The target was a short-chain dehydrogenase/reductase (SDR) from the Terrabacteria group.

Target sequence: MGDGRAGAISVFTESLAAELAPLHITVNAIDPGATDSGWMSEEVKNALLPRFPMGRIGLPEDAARLIAFLASDDGQWITGEIIHSRGGF

Starting minibinder sequence: MRRRRRLRIVMVMPRGRIPRWARRLRRVLRRAARRGEIDWDALEEVRDEVRRDPRGRPGATLHIVEEEEDQ

Predicted starting complex, target first:
Amino acid sequence: MGDGRAGAISVFTESLAAELAPLHITVNAIDPGATDSGWMSEEVKNALLPRFPMGRIGLPEDAARLIAFLASDDGQWITGEIIHSRGGF
Amino acid sequence: MRRRRRLRIVMVMPRGRIPRWARRLRRVLRRAARRGEIDWDALEEVRDEVRRDPRGRPGATLHIVEEEEDQ
Repeated sequence: MGDGRAGAISVFTESLAAELAPLHITVNAIDPGATDSGWMSEEVKNALLPRFPMGRIGLPEDAARLIAFLASDDGQWITGEIIHSRGGF
Repeated sequence: MRRRRRLRIVMVMPRGRIPRWARRLRRVLRRAARRGEIDWDALEEVRDEVRRDPRGRPGATLHIVEEEEDQ
């Protein structure tokens, strides 16, 4: 779950997004949660897997797709948001 | 018709303290808001710093979108 550090980034993101919107600049953040970028041992995976309601552990590609969307023209109306890309965790 | 550059900033939430590049990014962007224009060279320097930060994996992502006049 997010902590106090997440709250500080949220304030930073929302404030900048509001100030920069007149320039058509968007500012967003992603919380990818527990993601297996190669650091997870089998023991860690087995401990985390039951906590993922979609039946798999998150991968870097899950966040990468969201990054690409937010960076595209399709994401242009989204700004000031913190998006939790955690598979329901 | 004029070329426009749009900036889309996507940050992956850093662990621990707010990194130095995030504070520098804030300063560059606040200056842009006050001036009504973006210092693209300064933003590229921040982006390069993020890529080189060993603690920033996965680091913040700065995306610069350059749109043609006829888009």

All structures and binding effects described here were predicted by computer, not measured in a laboratory.

## Mutant 1: R8Y and I9H

On the binder's first strand, R8 formed a salt bridge with target D73, while I9 touched target V27 and made backbone hydrogen bonds to T26 and N28. Replacing both was predicted to be severely damaging, leaving no reliable binding pose. Losing the charge pair or putting polar histidine at a hydrophobic contact could each have been responsible. The starting design remained the baseline.

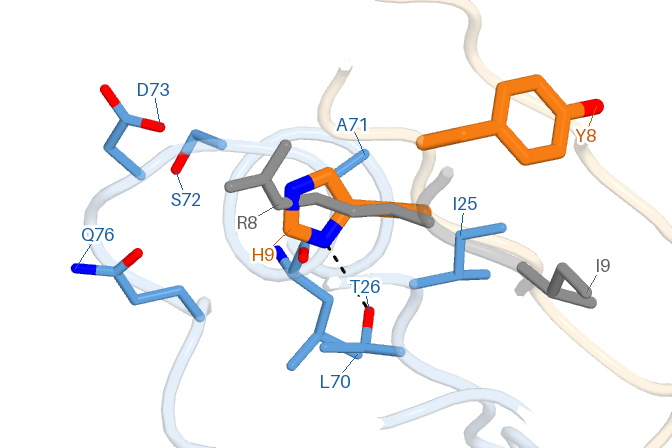
R8Y and I9H near target T26, S72, D73 and Q76, with old side chains gray, new ones orange and target residues blue. Throughout, dashed lines are the polar contacts of just the one model drawn; only those that persist from model to model count as bonds in the text.

## Mutant 2: G56T

Binder G56 sat in a loop with no consistent target contact. Threonine was predicted to be neutral and was not kept. It did not engage the target either, which probably explained the indifference.

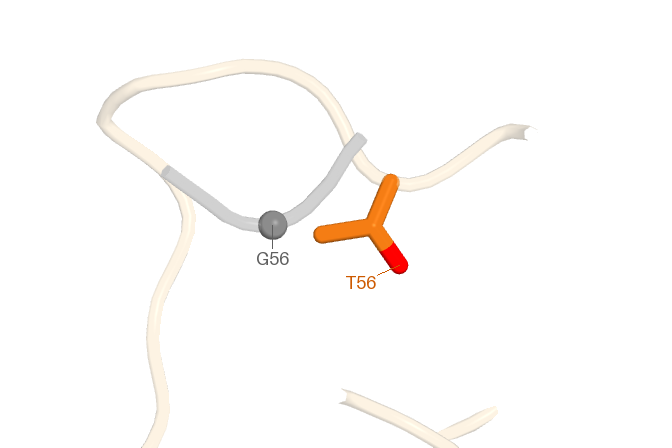
G56T, with no target residue close enough to draw.

## Mutant 3: M13S and V65L

The binder's first-strand M13 lay against target A6, I9, I30 and D31, and its second-strand V65 grazed target A71. The pair was predicted to be tolerated, and the baseline stood. Serine retained only the backbone hydrogen bond to target I30, while leucine met A71 more fully. Either methionine's side chain was dispensable or the two changes offset each other.

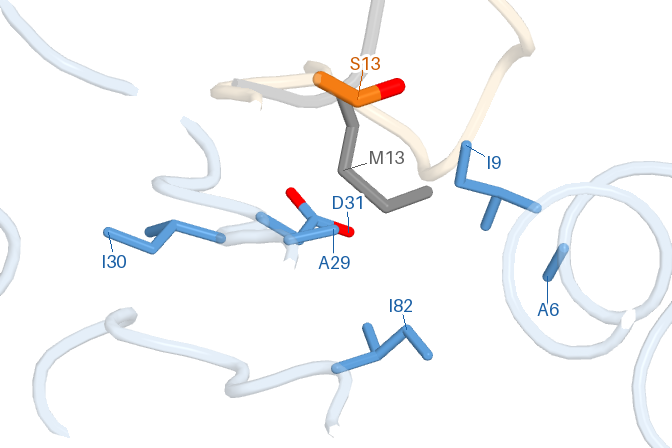
M13S among target A6, I9, I30 and D31.

## Mutant 4: D48R

D48, in the binder's second helix, had no regular partner on the target. Reversing its charge left predicted affinity about the same, so the baseline was unchanged. Arginine found no partner either, suggesting that charge mattered little here.

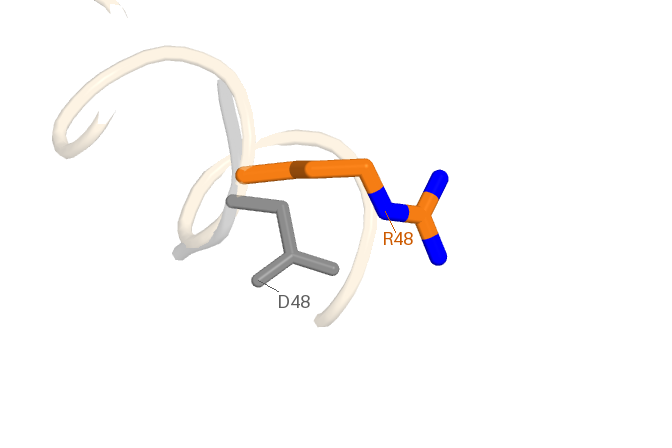
D48R, with no target residue within drawing range.

## Mutant 5: R15I

Binder loop residue R15 only brushed target G33. Isoleucine was computed to be neutral and was not adopted. It touched target R5, and binder V12 and I18 picked up contacts, but binder M13 lost target A6 and D31. Gains and losses may have balanced.

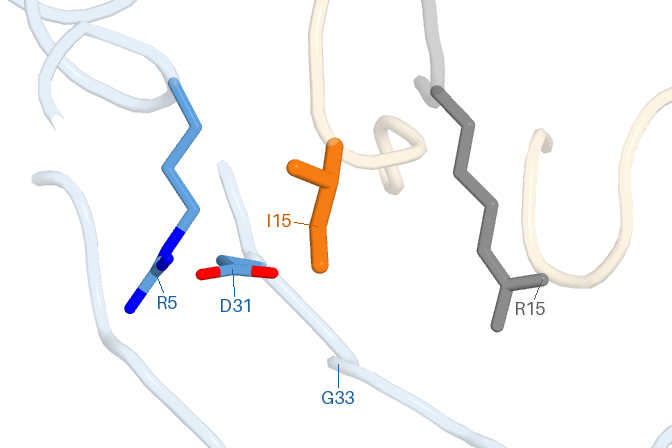
R15I near target R5, D31 and G33, with the old binder laid onto the new pose.

## Mutant 6: R6H

Just before the binder's first strand, R6 hydrogen-bonded to target Q76. Histidine was predicted to be tolerated, without displacing the baseline. It gave up that bond and merely skimmed target H24, so the bond was probably worth little.

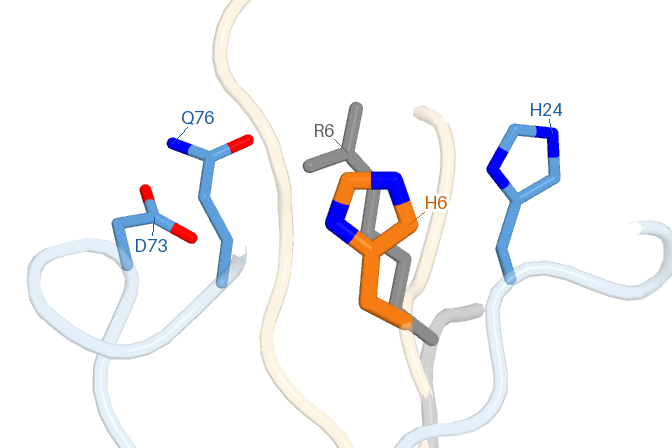
R6H beside target H24, D73 and Q76.

## Mutant 7: V12T and L29N

V12 on the binder's first strand touched target P32, and L29 in its first helix nestled against target L16 and L20. Predicted affinity decreased sharply, and the mutant was discarded. No dependable complex emerged. Both replacements brought polar groups to hydrophobic contacts, where shedding water is costly, so either could have done the harm.

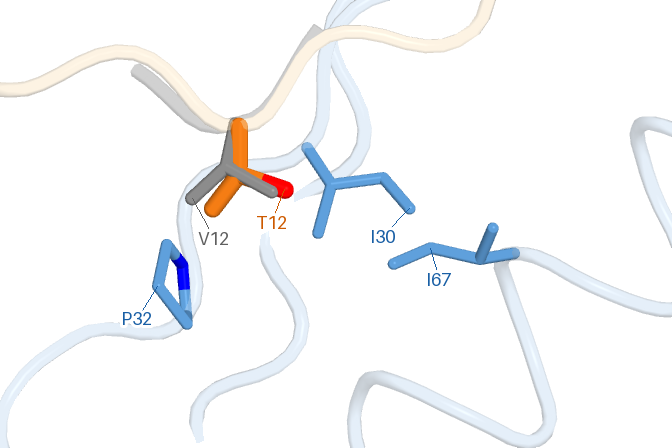
V12T with target I30, P32 and I67.

## Mutant 8: R26M and L29F

Along the binder's first helix, R26 rested on target F12, and L29 on target L16 and L20. This combination was computed to be unfavorable and was dropped. Methionine reached both F12 and L16 and phenylalanine kept leucine's partners, but binder M13 lost target A6 and D31. The bulkier ring may have shifted the fit, although neither replacement was tested alone.

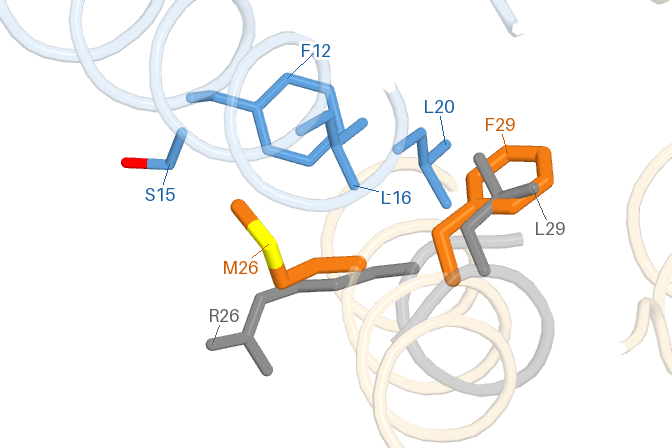
L29F and R26M facing target F12, S15, L16 and L20.

## Mutant 9: R26E

Here binder R26, the neighbor of target F12, was replaced by itself. Glutamate was predicted to be beneficial, and this mutant became the baseline. E26 still touched F12, and binder R30 gained contact with target L16. No new salt bridge to the target appeared. Glutamate may instead have eased repulsion in an arginine-rich helix and helped position R30, one turn away.

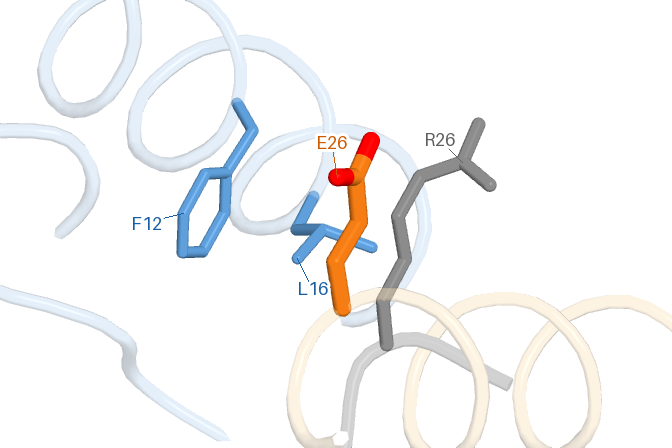
R26E next to target F12 and L16.

## Mutant 10: L29K and I38K

Binder L29 covered target L16 and L20, while I38, in a binder loop, leaned on target I25. The two lysines were predicted to be strongly deleterious and were not retained. The binder could no longer be placed with confidence, plausibly because burying charges against hydrophobic side chains is expensive. As in mutant 7, L29 had turned polar, but a second replacement obscured its share.

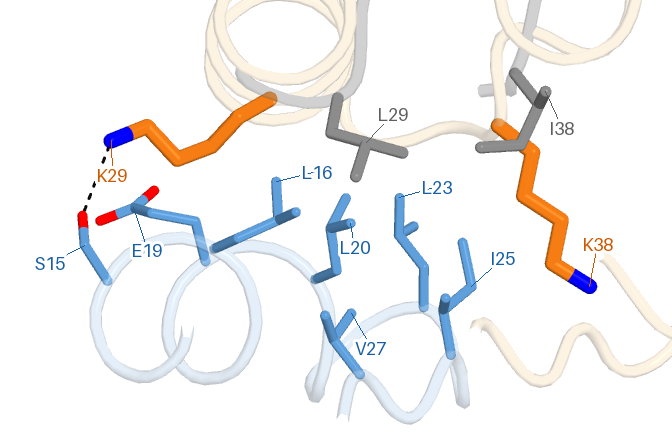
L29K and I38K near target L16, E19, L20 and I25.

## Mutant 11: L7Y

L7, on the binder's first strand, touched target I25 and shared a backbone hydrogen bond with T26. With tyrosine, predicted affinity decreased, so leucine stayed. Y7 kept both interactions and added a backbone bond to target H24. Binder I9 and V12 also gained contacts, while binder P14 lost target I9. These changes did not clearly explain the decline.

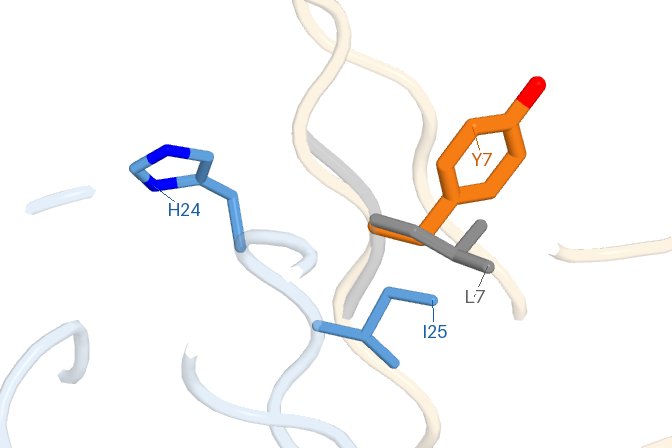
L7Y alongside target H24 and I25.

## Mutant 12: R6D and R8N

In the current baseline, binder R6 and R8 both formed salt bridges with target D73, and R8 also engaged target A71 and S72. The double replacement was computed to be unfavorable and was set aside. D6 made a backbone hydrogen bond to target H24, N8 bonded to target T26, and binder R5 reached the backbone of A71 and S72. These bonds apparently could not make up for the lost charge pairs and some lost packing farther along the strand.

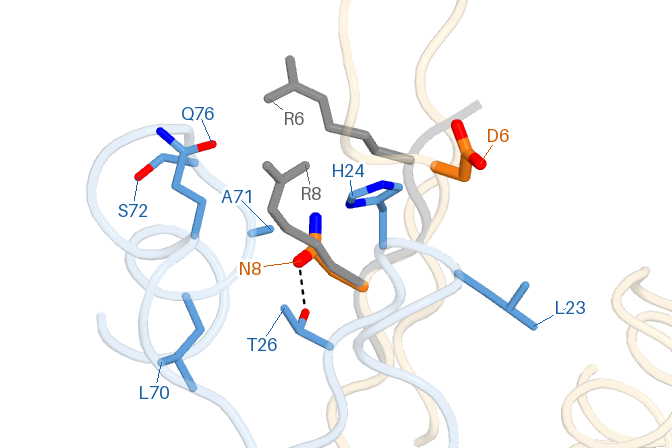
R8N and R6D with target H24, T26, A71 and S72.

## Mutant 13: A33D and H63W

A33 in the binder's first helix sat against target E19, and H63 on its second strand against target I67. The mutant was predicted to be highly damaging, and the baseline held. Both new residues kept those partners, but aspartate put a negative charge beside E19, and binder M13 lost target A6 and I30. Repulsion was a likely cause, though tryptophan's bulk could have contributed.

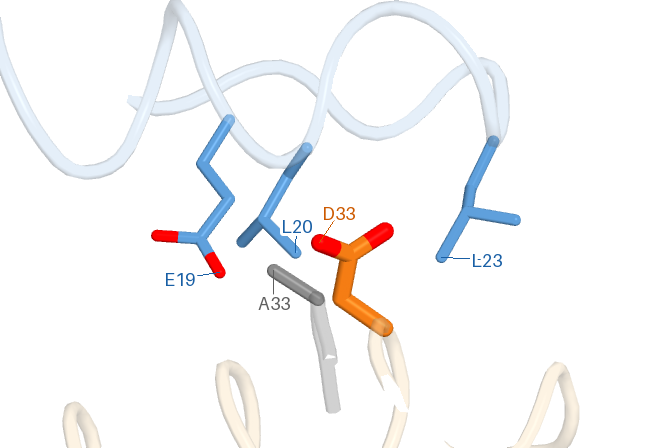
A33D near target E19, L20 and L23.

## Mutant 14: R5Y and R17P

Both arginines lay in binder loops: R5 had no lasting target contact, and R17 only grazed the target's own R5. Predicted affinity increased, and both replacements joined R26E in the baseline. Y5 settled against target L23 and I25 and made a backbone hydrogen bond to L23, while P17 had no consistent partner. Tyrosine's coverage of that hydrophobic patch offered the most visible explanation, but proline might have helped by stiffening its loop.

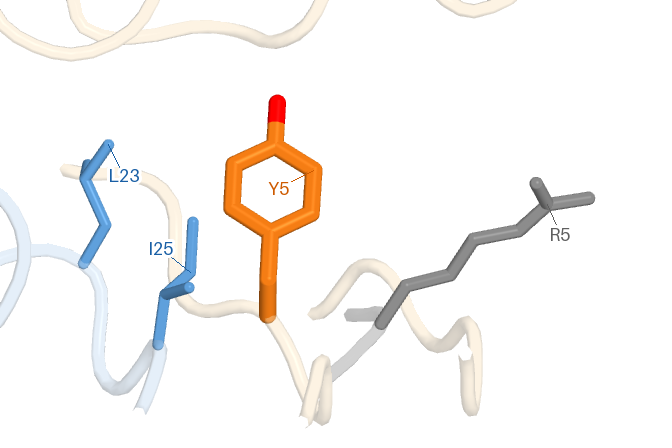
R5Y beside target L23 and I25.

## Mutant 15: M11F and I18P

The binder's first-strand M11 touched target A29 and paired with the backbone of N28 and I30, while its loop residue I18 contacted target I9. Together, the replacements were predicted to be deleterious, and neither was kept. F11 preserved methionine's interactions and added target I9 and V27, whereas P18 lost its hold on the target. That loss, a constrained loop or crowding by the ring could have outweighed the extra packing.

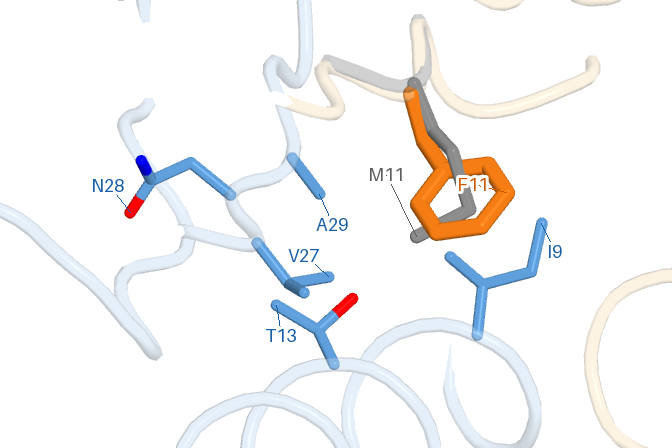
M11F among target I9, V27, N28 and A29.

## Mutant 16: R4N and M13L

R4, in the binder's N-terminal loop, touched target H24. Binder M13 now contacted target I30 and D31 and had a backbone bond to I30. This pair was predicted to be advantageous and entered the baseline.

N4 still touched H24, and L13 kept the backbone bond while resting against target I9. Binder R6 and L7 gained backbone bonds to H24, and binder P14 met target P32, although binder V10 lost target I67. Longer strand pairing may have driven the gain, but it could not be assigned to either replacement.

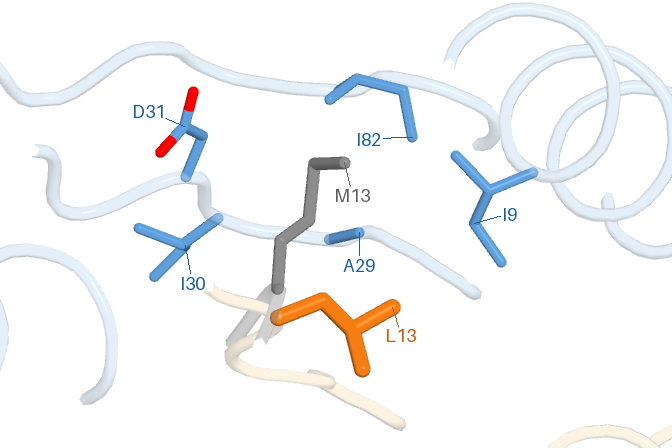
M13L surrounded by target I9, A29, I30 and D31.

## Mutant 17: R3N and I18P

In the binder's loops, R3 lightly brushed target P22 and L23, and I18 lay against target I9. The result was computed to be unfavorable, leaving the baseline in place. N3 had no steady partner, and P18 touched target R5 instead of I9. Despite gains along the first strand, binder N4 lost target H24 and binder Y5 lost target L23. Both mutants containing I18P had fared worse, casting suspicion on proline without isolating it.

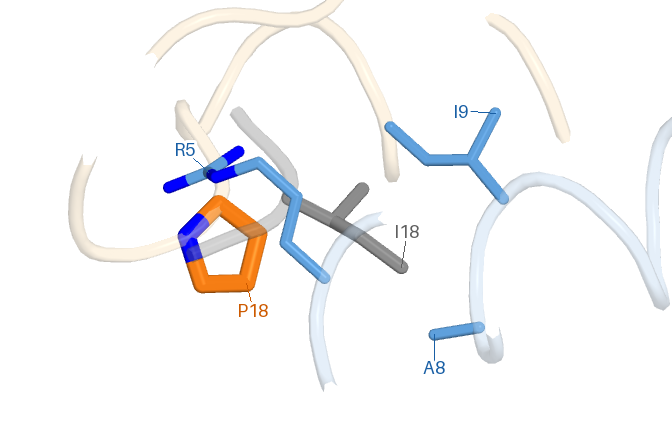
I18P near target R5, A8 and I9.

## The resulting design

Mutant 16 was the best overall, carrying R4N, R5Y, M13L, R17P and R26E. It was predicted to be far more favorable than the starting design, with a confidently modelled interface.

Final sequence: MRRNYRLRIVMVLPRGPIPRWARRLERVLRRAARRGEIDWDALEEVRDEVRRDPRGRPGATLHIVEEEEDQ

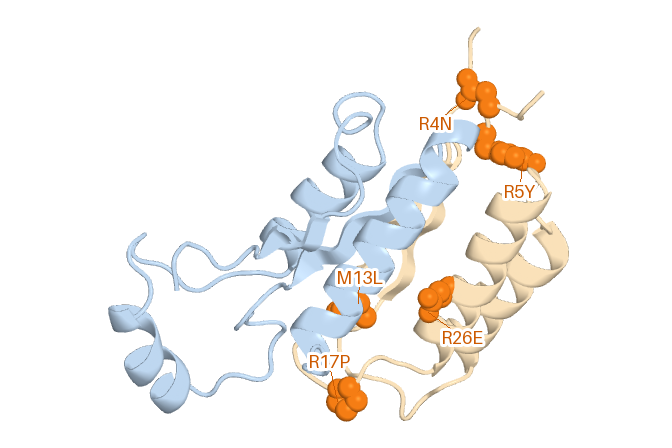
The whole final complex, with the target pale blue, the binder pale orange and side chains that differ from the start as orange spheres.

## What this target wants

The predictions favored a binder whose residues 5 to 13 paired their backbone with target L23 to I30, supported by hydrophobic side chains at binder positions 7 and 9 to 13. Leucine outperformed tyrosine at 7, while 13 appeared more forgiving. At the edge, the preferred design placed aromatic Y5 over target L23 and I25 and kept positive R6 and R8 near target D73.

On the binder's first helix, the predictions favored glutamate at 26 beside target F12, leucine at 29 against target L16 and L20, and small, uncharged alanine at 33. Binder R30 paired with target E19, and the hydrophobic loop residues I18 and I38 covered target I9 and I25.

The changes to avoid, all inferred from paired replacements, were polar or charged groups at binder positions 9, 12, 29 and 38, an acid facing target E19, loss of the arginines near target D73, and possibly proline at binder position 18. Extra contacts from larger rings did not by themselves ensure higher predicted affinity.